User: My target is a bacterial protein from the Terrabacteria group with an HxlR-type helix-turn-helix domain. What kind of site does it offer my 70-residue minibinder?

Target sequence: MVTIANPPPELRATPRAEECAVEKALAVVGAKWTLIVLHHLMDGPRRFGDLQRLVPAASPKMLTVRLRELEQLGLLTRTVHAEIPPRVDYQLTAQGRSLRPIIDSIEKWGRSLRPARRSG

Starting binder: MSFTEEQKRELAEVFERALEARMARVARQYREALARYGGEGRERARRELAQMIAILGWLRSAFYLWLNDQ

Co-folded model of the target and the binder:
């Protein structure tokens, strides 16, 4: 049985515990954007510009990094159409779509929270 | 926006239940593939299982790193 405490091979490739801790801290934002990006791709293919509009708090560079990570994990595919200008579509793989129940559970929990504003 | 410790515990429980359910389905799909295929099909199913286990482990690590910063 593979334990969840045992990180994926991609994470185990990091050279040092200190560097790994720094990378984990930086991935906090990445993990947040990762879940949001997965969520928006559940409804079908998206162009980079669509994702920017859906996740405006993420800088374009950060969004690009998250999309590359998901592609390397096999959770999405990136298709470049030879047009002028080139059209790039991102689409979840079957493995990526299979994460939907996890994403849905987190979203349902989040929707059940009270709004931050208090009525007094 | 900070979560309370109770909210963090609740979210972790929601996440862990969903993660375990996904792992159980992946394991079941793998066992079904072993029963149905041999040779290359069996090897493909094993590779897909290993990939999903790695993905779920990575997701769990990323989730807790994020949650602990909330």
């Amino acid at each position: 049985m593979v334990t969840i405490a045992n990180p994926p091979p991609e994470l185990r490739a990091t050279p040092r515990a200190e560097e790994c801790a720094v990378e984990k801290a930086l991935a906090v934002v990445g993990a947040k954007w990762t879940l949001i990006v997965l969520h928006h791709l559940m409804d079908g293919p998206r162009r980079f510009g669509d994702l920017q509009r859906l996740v405006p708090a993420a800088s374009p560079k950060m969004l690009t990094v998250r999309l590359r990570e998901l592609e390397q994990l096999g959770l999405l595919t990136r298709t470049v159409h030879a047009e002028i200008p080139p059209r790039v579509d991102y689409q979840l793989t079957a493995q990526g779509r299979s994460l939907r129940p996890i994403i849905d559970s987190i979203e349902k929990w989040g929707r059940s929270l009270r709004p931050a504003r208090r009525s007094g | 926006m900070s979560f309370t410790e109770e909210q963090k515990r609740e979210l972790a429980e929601v996440f862990e239940r969903a993660l375990e359910a996904r792992m159980a389905r992946v394991a079941r799909q793998y066992r079904e593939a072993l029963a149905r295929y041999g040779g290359e099909g069996r090897e493909r199913a094993r590779r897909e299982l290993a990939q999903m286990i790695a993905i779920l482990g990575w997701l769990r690590s990323a989730f807790y790193l994020w949650l602990n910063d909330q």

Reply: The site is mostly helical and largely hydrophobic. The binder's first helix lies along the target's Ser98, Ile102, Ser105, Ile106 and Trp109, while its second reaches the target's Lys24, Val28, Lys32, Thr34, Leu73, Leu75 and Gln95. All structures and changes in binding here come from computation, not experiment. Each variant is compared with the baseline, meaning the best design so far.

User: What does V14S do in the binder's first helix?

Reply: It is expected to hurt badly. Val14 rests against the target's Ser105, and with serine there the binder has no reliable placement. Although Ser105 is polar, it lies in a hydrophobic stretch, which valine's methyl groups probably cover better than a small hydroxyl side chain can.

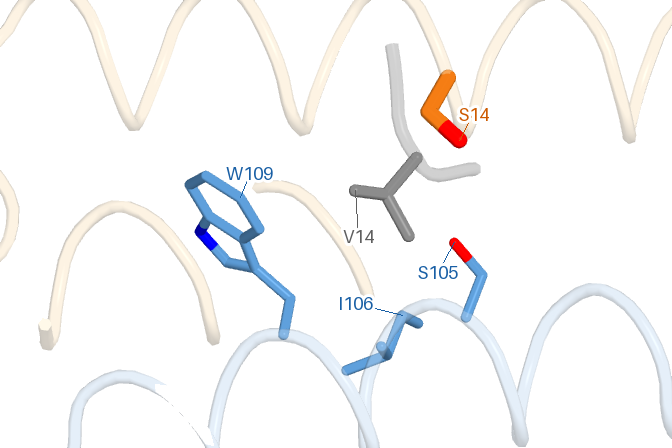
V14S is shown with the old side chain in gray, the new one in orange, and target residues Ser105, Ile106 and Trp109 in blue. In every panel, a dashed line is a polar contact in that particular model; the text goes by what most predictions agree on, which may be fewer bonds.

User: What about L56Y, W58K and L65A together, in the second helix?

Reply: The combination is predicted to be very damaging. In the baseline, Leu56 grazes the target's Leu99 and Ile102, Trp58 lies against its Thr34 and Leu73, and Leu65 meets its Lys24 and Val28. The variant yields no convincing complex. Added bulk, a new charge and lost hydrophobic surface could each contribute, so no single mutation takes the blame.

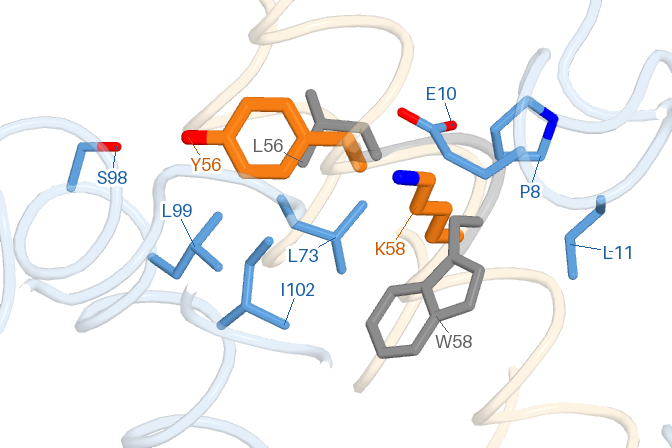
W58K and L56Y are overlaid on the baseline pose, with target residues including Leu73, Ser98, Leu99 and Ile102.

User: How does A18T fare in the first helix?

Reply: It is computed to be strongly unfavorable. Ala18 sits against the target's Ile102, and threonine leaves the binding mode uncertain. Its branched, partly polar side chain may fit poorly where a methyl group suffices, and it is also less suited to a helix.

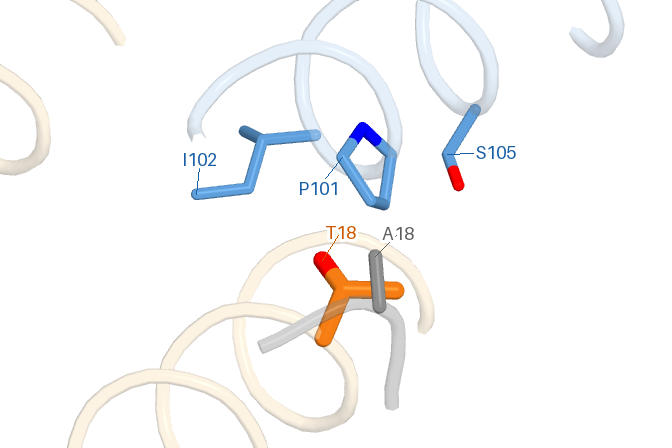
A18T appears beside the target's Pro101, Ile102 and Ser105.

User: And E10V, earlier in that helix?

Reply: This mutation is predicted to be very harmful. Glu10 both lies against the target's Trp109 and hydrogen-bonds to it, whereas the valine variant finds no dependable position. Valine's side chain is shorter and cannot accept a hydrogen bond, which suggests that hydrophobicity alone is not enough here.

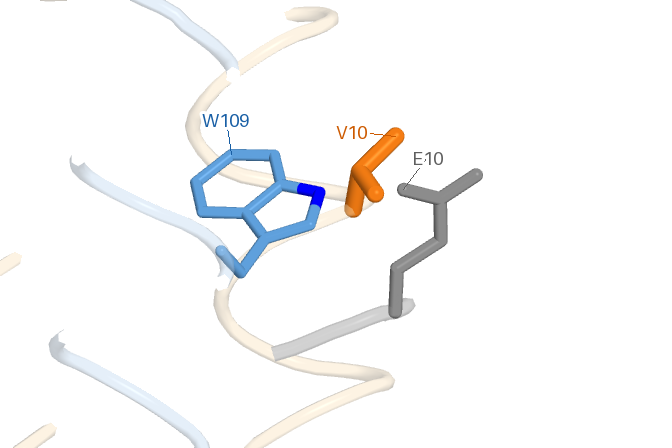
E10V is shown with the target's Trp109.

User: What happens with A18M?

Reply: Methionine is expected to hurt severely. Ala18's contact with the target's Ile102 gives way to an uncertain complex. Methionine is nonpolar and comfortable in helices, so taken with the threonine result, limited room is the simplest inference.

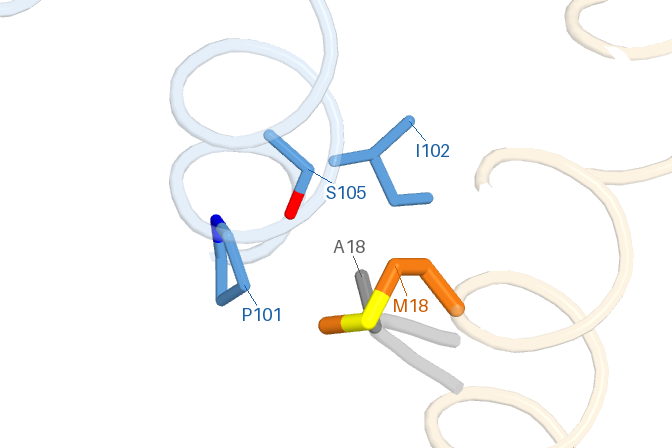
A18M is drawn near the target's Pro101, Ile102 and Ser105.

User: Suppose L11W in the first helix comes with W58L and L65E in the second?

Reply: Together they are computed to be highly unfavorable. Leu11 normally nestles against the target's Ile106 and Trp109, Trp58 against its Thr34 and Leu73, and Leu65 against its Lys24 and Val28. No trustworthy arrangement emerges for the variant. Crowding at 11, reduced coverage at 58 and a charge beside the target's Val28 are all plausible causes, but they cannot be separated.

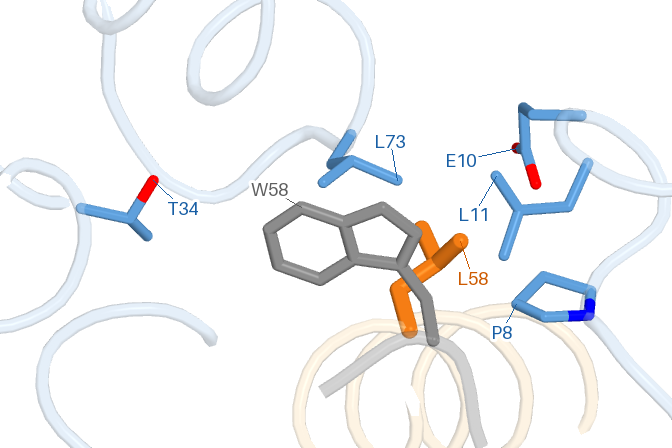
W58L is overlaid on the baseline pose, with target residues including Thr34 and Leu73.

User: What does L49Y do in the second helix?

Reply: It is predicted to be helpful, and this variant replaces the starting design as the baseline. Neither leucine nor tyrosine here keeps a consistent contact with the target. The binder shifts, however, and its Trp58 gains contact with the target's Leu75. The benefit may be indirect, since the contacts at position 49 do not explain it.

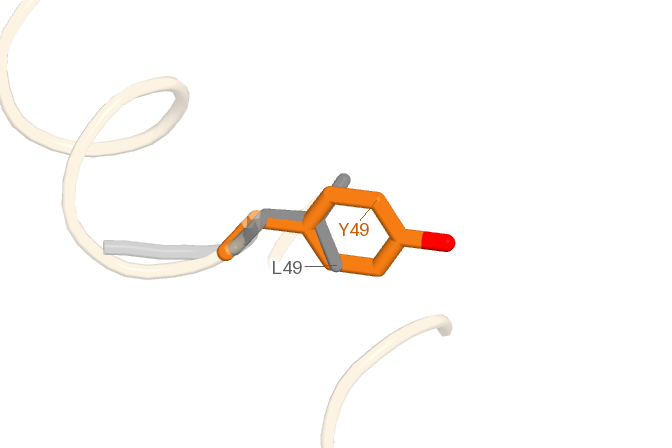
L49Y is shown with the old binder overlaid on the new pose and no target residue near enough to draw.

User: How about L59K, further along that helix?

Reply: Lysine is predicted to be severely damaging. Leu59 presses against the target's Leu99 and Ile102, and the variant cannot be placed with confidence. Burying a charge among those hydrocarbon side chains would probably cost lysine its water with little compensation.

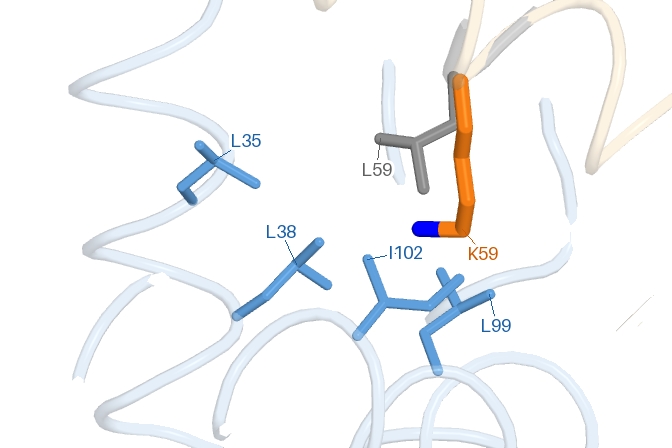
L59K is overlaid on the baseline pose among the target's Leu35, Leu38, Leu99 and Ile102.

User: And M52Q, also in the second helix?

Reply: It is predicted to be tolerated, with essentially no change. Met52 leans on the target's Gln95, which Gln52 only brushes. As the pose shifts, the binder's Gln51 meets Gln95, and its Trp58 touches and hydrogen-bonds to the target's Glu69. These gains may offset the loss. The baseline keeps Met52.

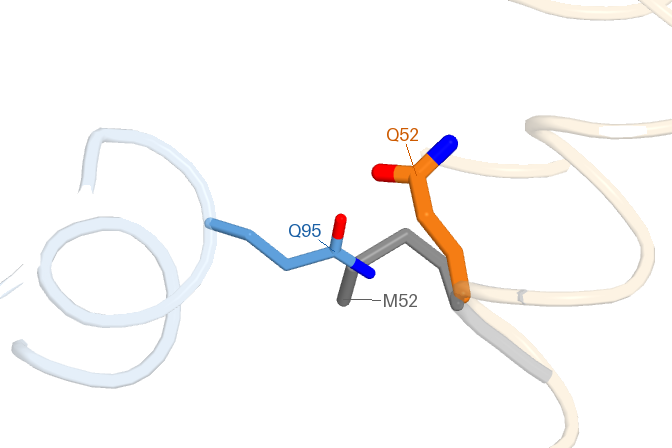
M52Q appears beside the target's Gln95, with the old binder overlaid on the new pose.

User: What comes of combining S2V, L19Y and D69Y?

Reply: The set is predicted to be advantageous, and all three enter the baseline. Position 2, in the opening loop, has no lasting target contact either way, and position 19, in the first helix, still only skims the target's Ile102. Near the end of the second helix, Tyr69 settles against the target's Lys24 and Val28, where Asp69 has no stable partner. The binder's Trp58 also gains a hydrogen bond to the target's Glu69. Tyr69 looks the likeliest contributor, but this variant alone cannot establish that.

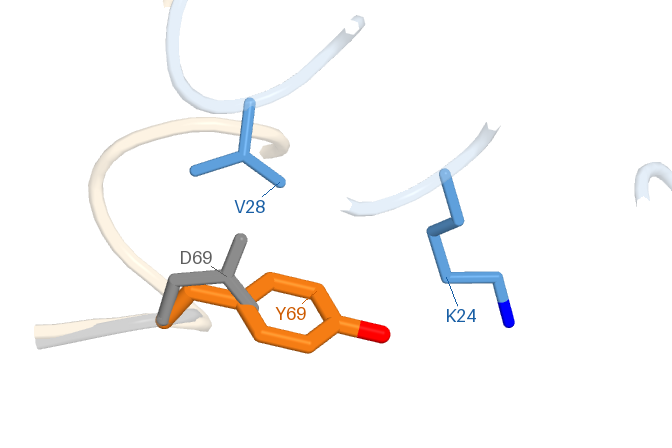
D69Y appears with the target's Lys24 and Val28, with the old binder overlaid on the new pose.

User: What does Y69D do on its own?

Reply: Restoring aspartate is expected to hurt greatly, so Tyr69 stays. Position 69 loses the target's Lys24 and Val28. The binder's Ile55 and Leu65 also lose the target's Gln95 and Ala27 respectively, although its Val14 gains Trp109. With Val2 and Tyr19 unchanged, this isolates the tyrosine's importance. A ring covering valine and lysine's hydrocarbon stem apparently offers more than a negative charge near that lysine.

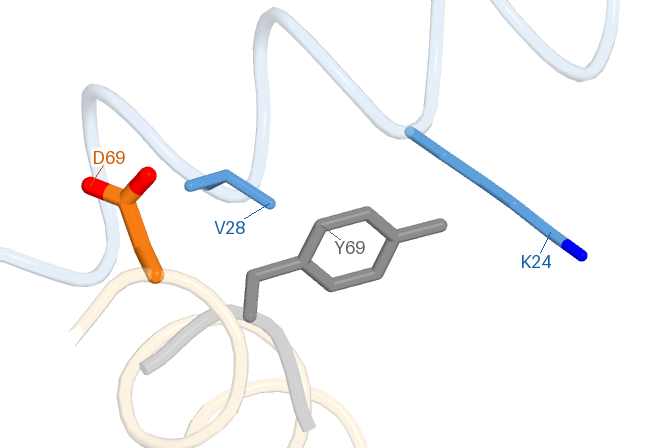
Y69D is shown beside the target's Lys24 and Val28.

User: How does I55M fare in the second helix?

Reply: It is computed to be very unfavorable. Ile55 fits among the target's Leu75, Gln95 and Leu99, while methionine leaves no well-defined complex. Both are hydrophobic, so shape probably matters: a compact, branched side chain may fill this space better than a long, flexible one.

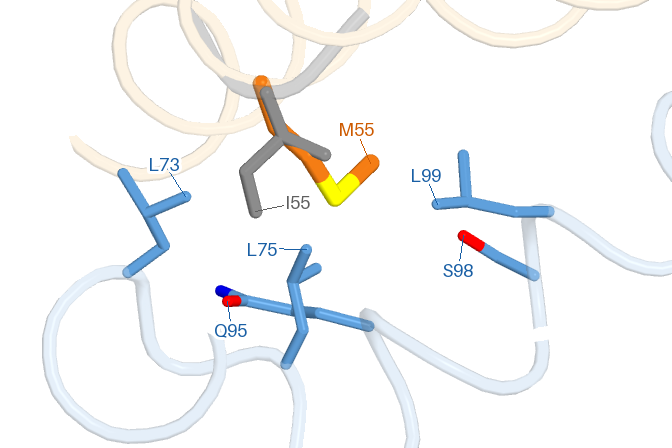
I55M is drawn with the target's Leu73, Leu75, Gln95, Ser98 and Leu99.

User: What about Q7L, near the start of the first helix?

Reply: Leucine there is predicted to be highly harmful. Gln7 lies against the target's Trp109, and after the mutation the binder's position is uncertain. The contacts do not explain why, since leucine could also lie against a ring. Glutamine's polar tip may simply suit the edge of the interface.

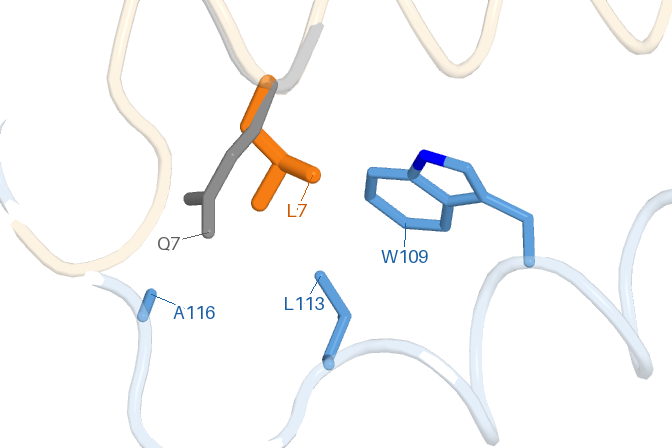
Q7L is overlaid on the baseline pose near the target's Trp109, Leu113 and Ala116.

User: And A18R and Y19W in the first helix, with M52S in the second?

Reply: This trio is expected to hurt a great deal. In the baseline, Ala18 touches the target's Ile102, Tyr19 grazes it, and Met52 meets the target's Gln95. The variant has no credible docking arrangement. Arginine fits the suspicion that position 18 lacks room, but the larger ring at 19 or the shorter side chain at 52 could also be responsible.

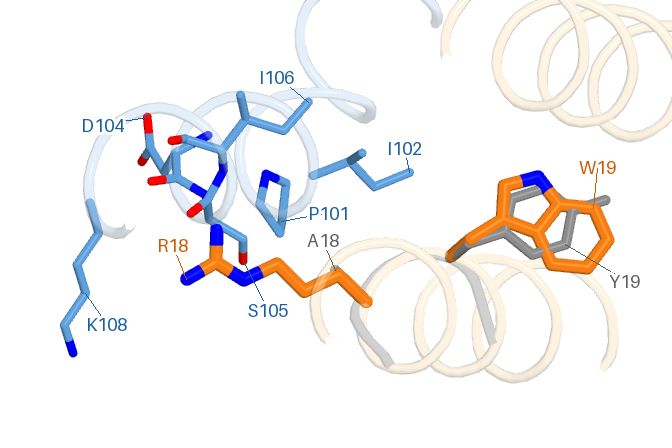
A18R and Y19W are overlaid on the baseline pose, with target residues including Pro101, Ile102, Ser105 and Ile106.

User: What does L11M do in the first helix?

Reply: It is predicted to be strongly damaging. Leu11 contacts both Ile106 and Trp109 on the target, whereas Met11 keeps only Trp109. New contacts from the binder's Val14 to Trp109 and from its Gln51 to the target's Gln95 do not compensate. Leucine's forked tip seems better shaped to bridge its two partners.

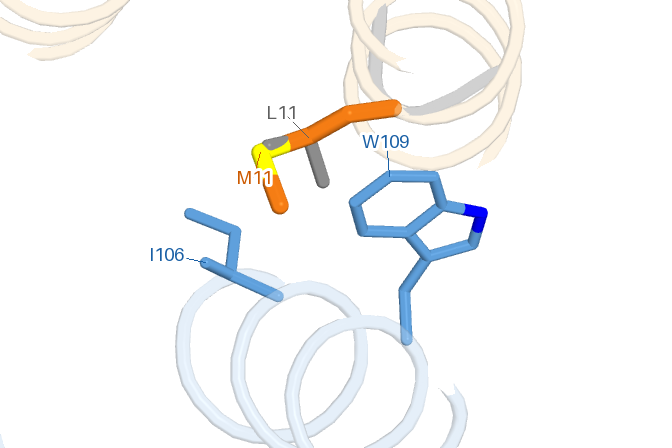
L11M appears with the target's Ile106 and Trp109.

User: How about A62V in the second helix?

Reply: Valine is computed to be favorable and joins the baseline. Ala62 hardly reaches the target's Ala31, but Val62 fits against its Ala31, Thr34 and Leu35. The binder's Trp66 also gains contact with Ala31. The added methyl groups probably fill space that alanine leaves empty.

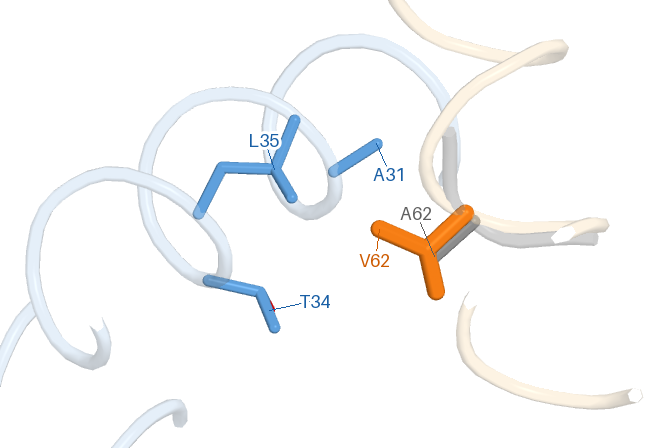
A62V is shown with the target's Ala31, Thr34 and Leu35.

User: Which design comes out best overall?

Reply: It is the one carrying S2V, L19Y, L49Y, A62V and D69Y. It is predicted to bind far better than the starting design, and its interface is modelled with confidence.

Its sequence is: MVFTEEQKRELAEVFERAYEARMARVARQYREALARYGGEGRERARREYAQMIAILGWLRSVFYLWLNYQ

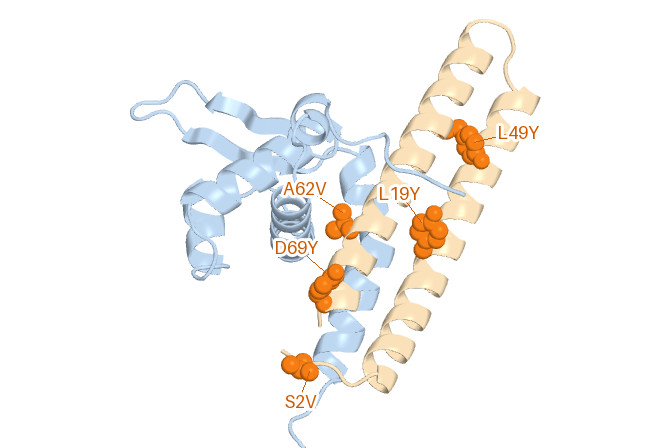
The whole final complex shows the target in pale blue, the binder in pale orange, and side chains that differ from the start as orange spheres.

User: So what does this target want from a binder?

Reply: The predictions favor closely fitted hydrophobic side chains on both helices, supported by hydrogen bonds. On the binder's first helix, they favor Gln7 and a hydrogen-bonding Glu10 at the target's Trp109, Leu11 bridging its Ile106 and Trp109, Val14 over its Ser105, and a small Ala18 against its Ile102.

On the second helix, they favor branched Ile55 by the target's Leu75 and Leu99, nonpolar Leu59 by its Leu99 and Ile102, Val62 among its Ala31, Thr34 and Leu35, and Tyr69 covering its Lys24 and Val28 while hydrogen-bonding to that lysine. The binder's Trp58 and Leu65 also cover hydrophobic surface, though they change only in combinations, so their individual weight is unknown. Tyr49 appears to help indirectly, and position 52 accepts glutamine as well as methionine.

The predictions argue against enlarging binder position 18, putting serine at 14, lysine at 59 or aspartate at 69, and swapping the polar residues at 7 and 10 for aliphatic ones. They also disfavor methionine at 11 and 55, where shape seems to matter as much as hydrophobicity.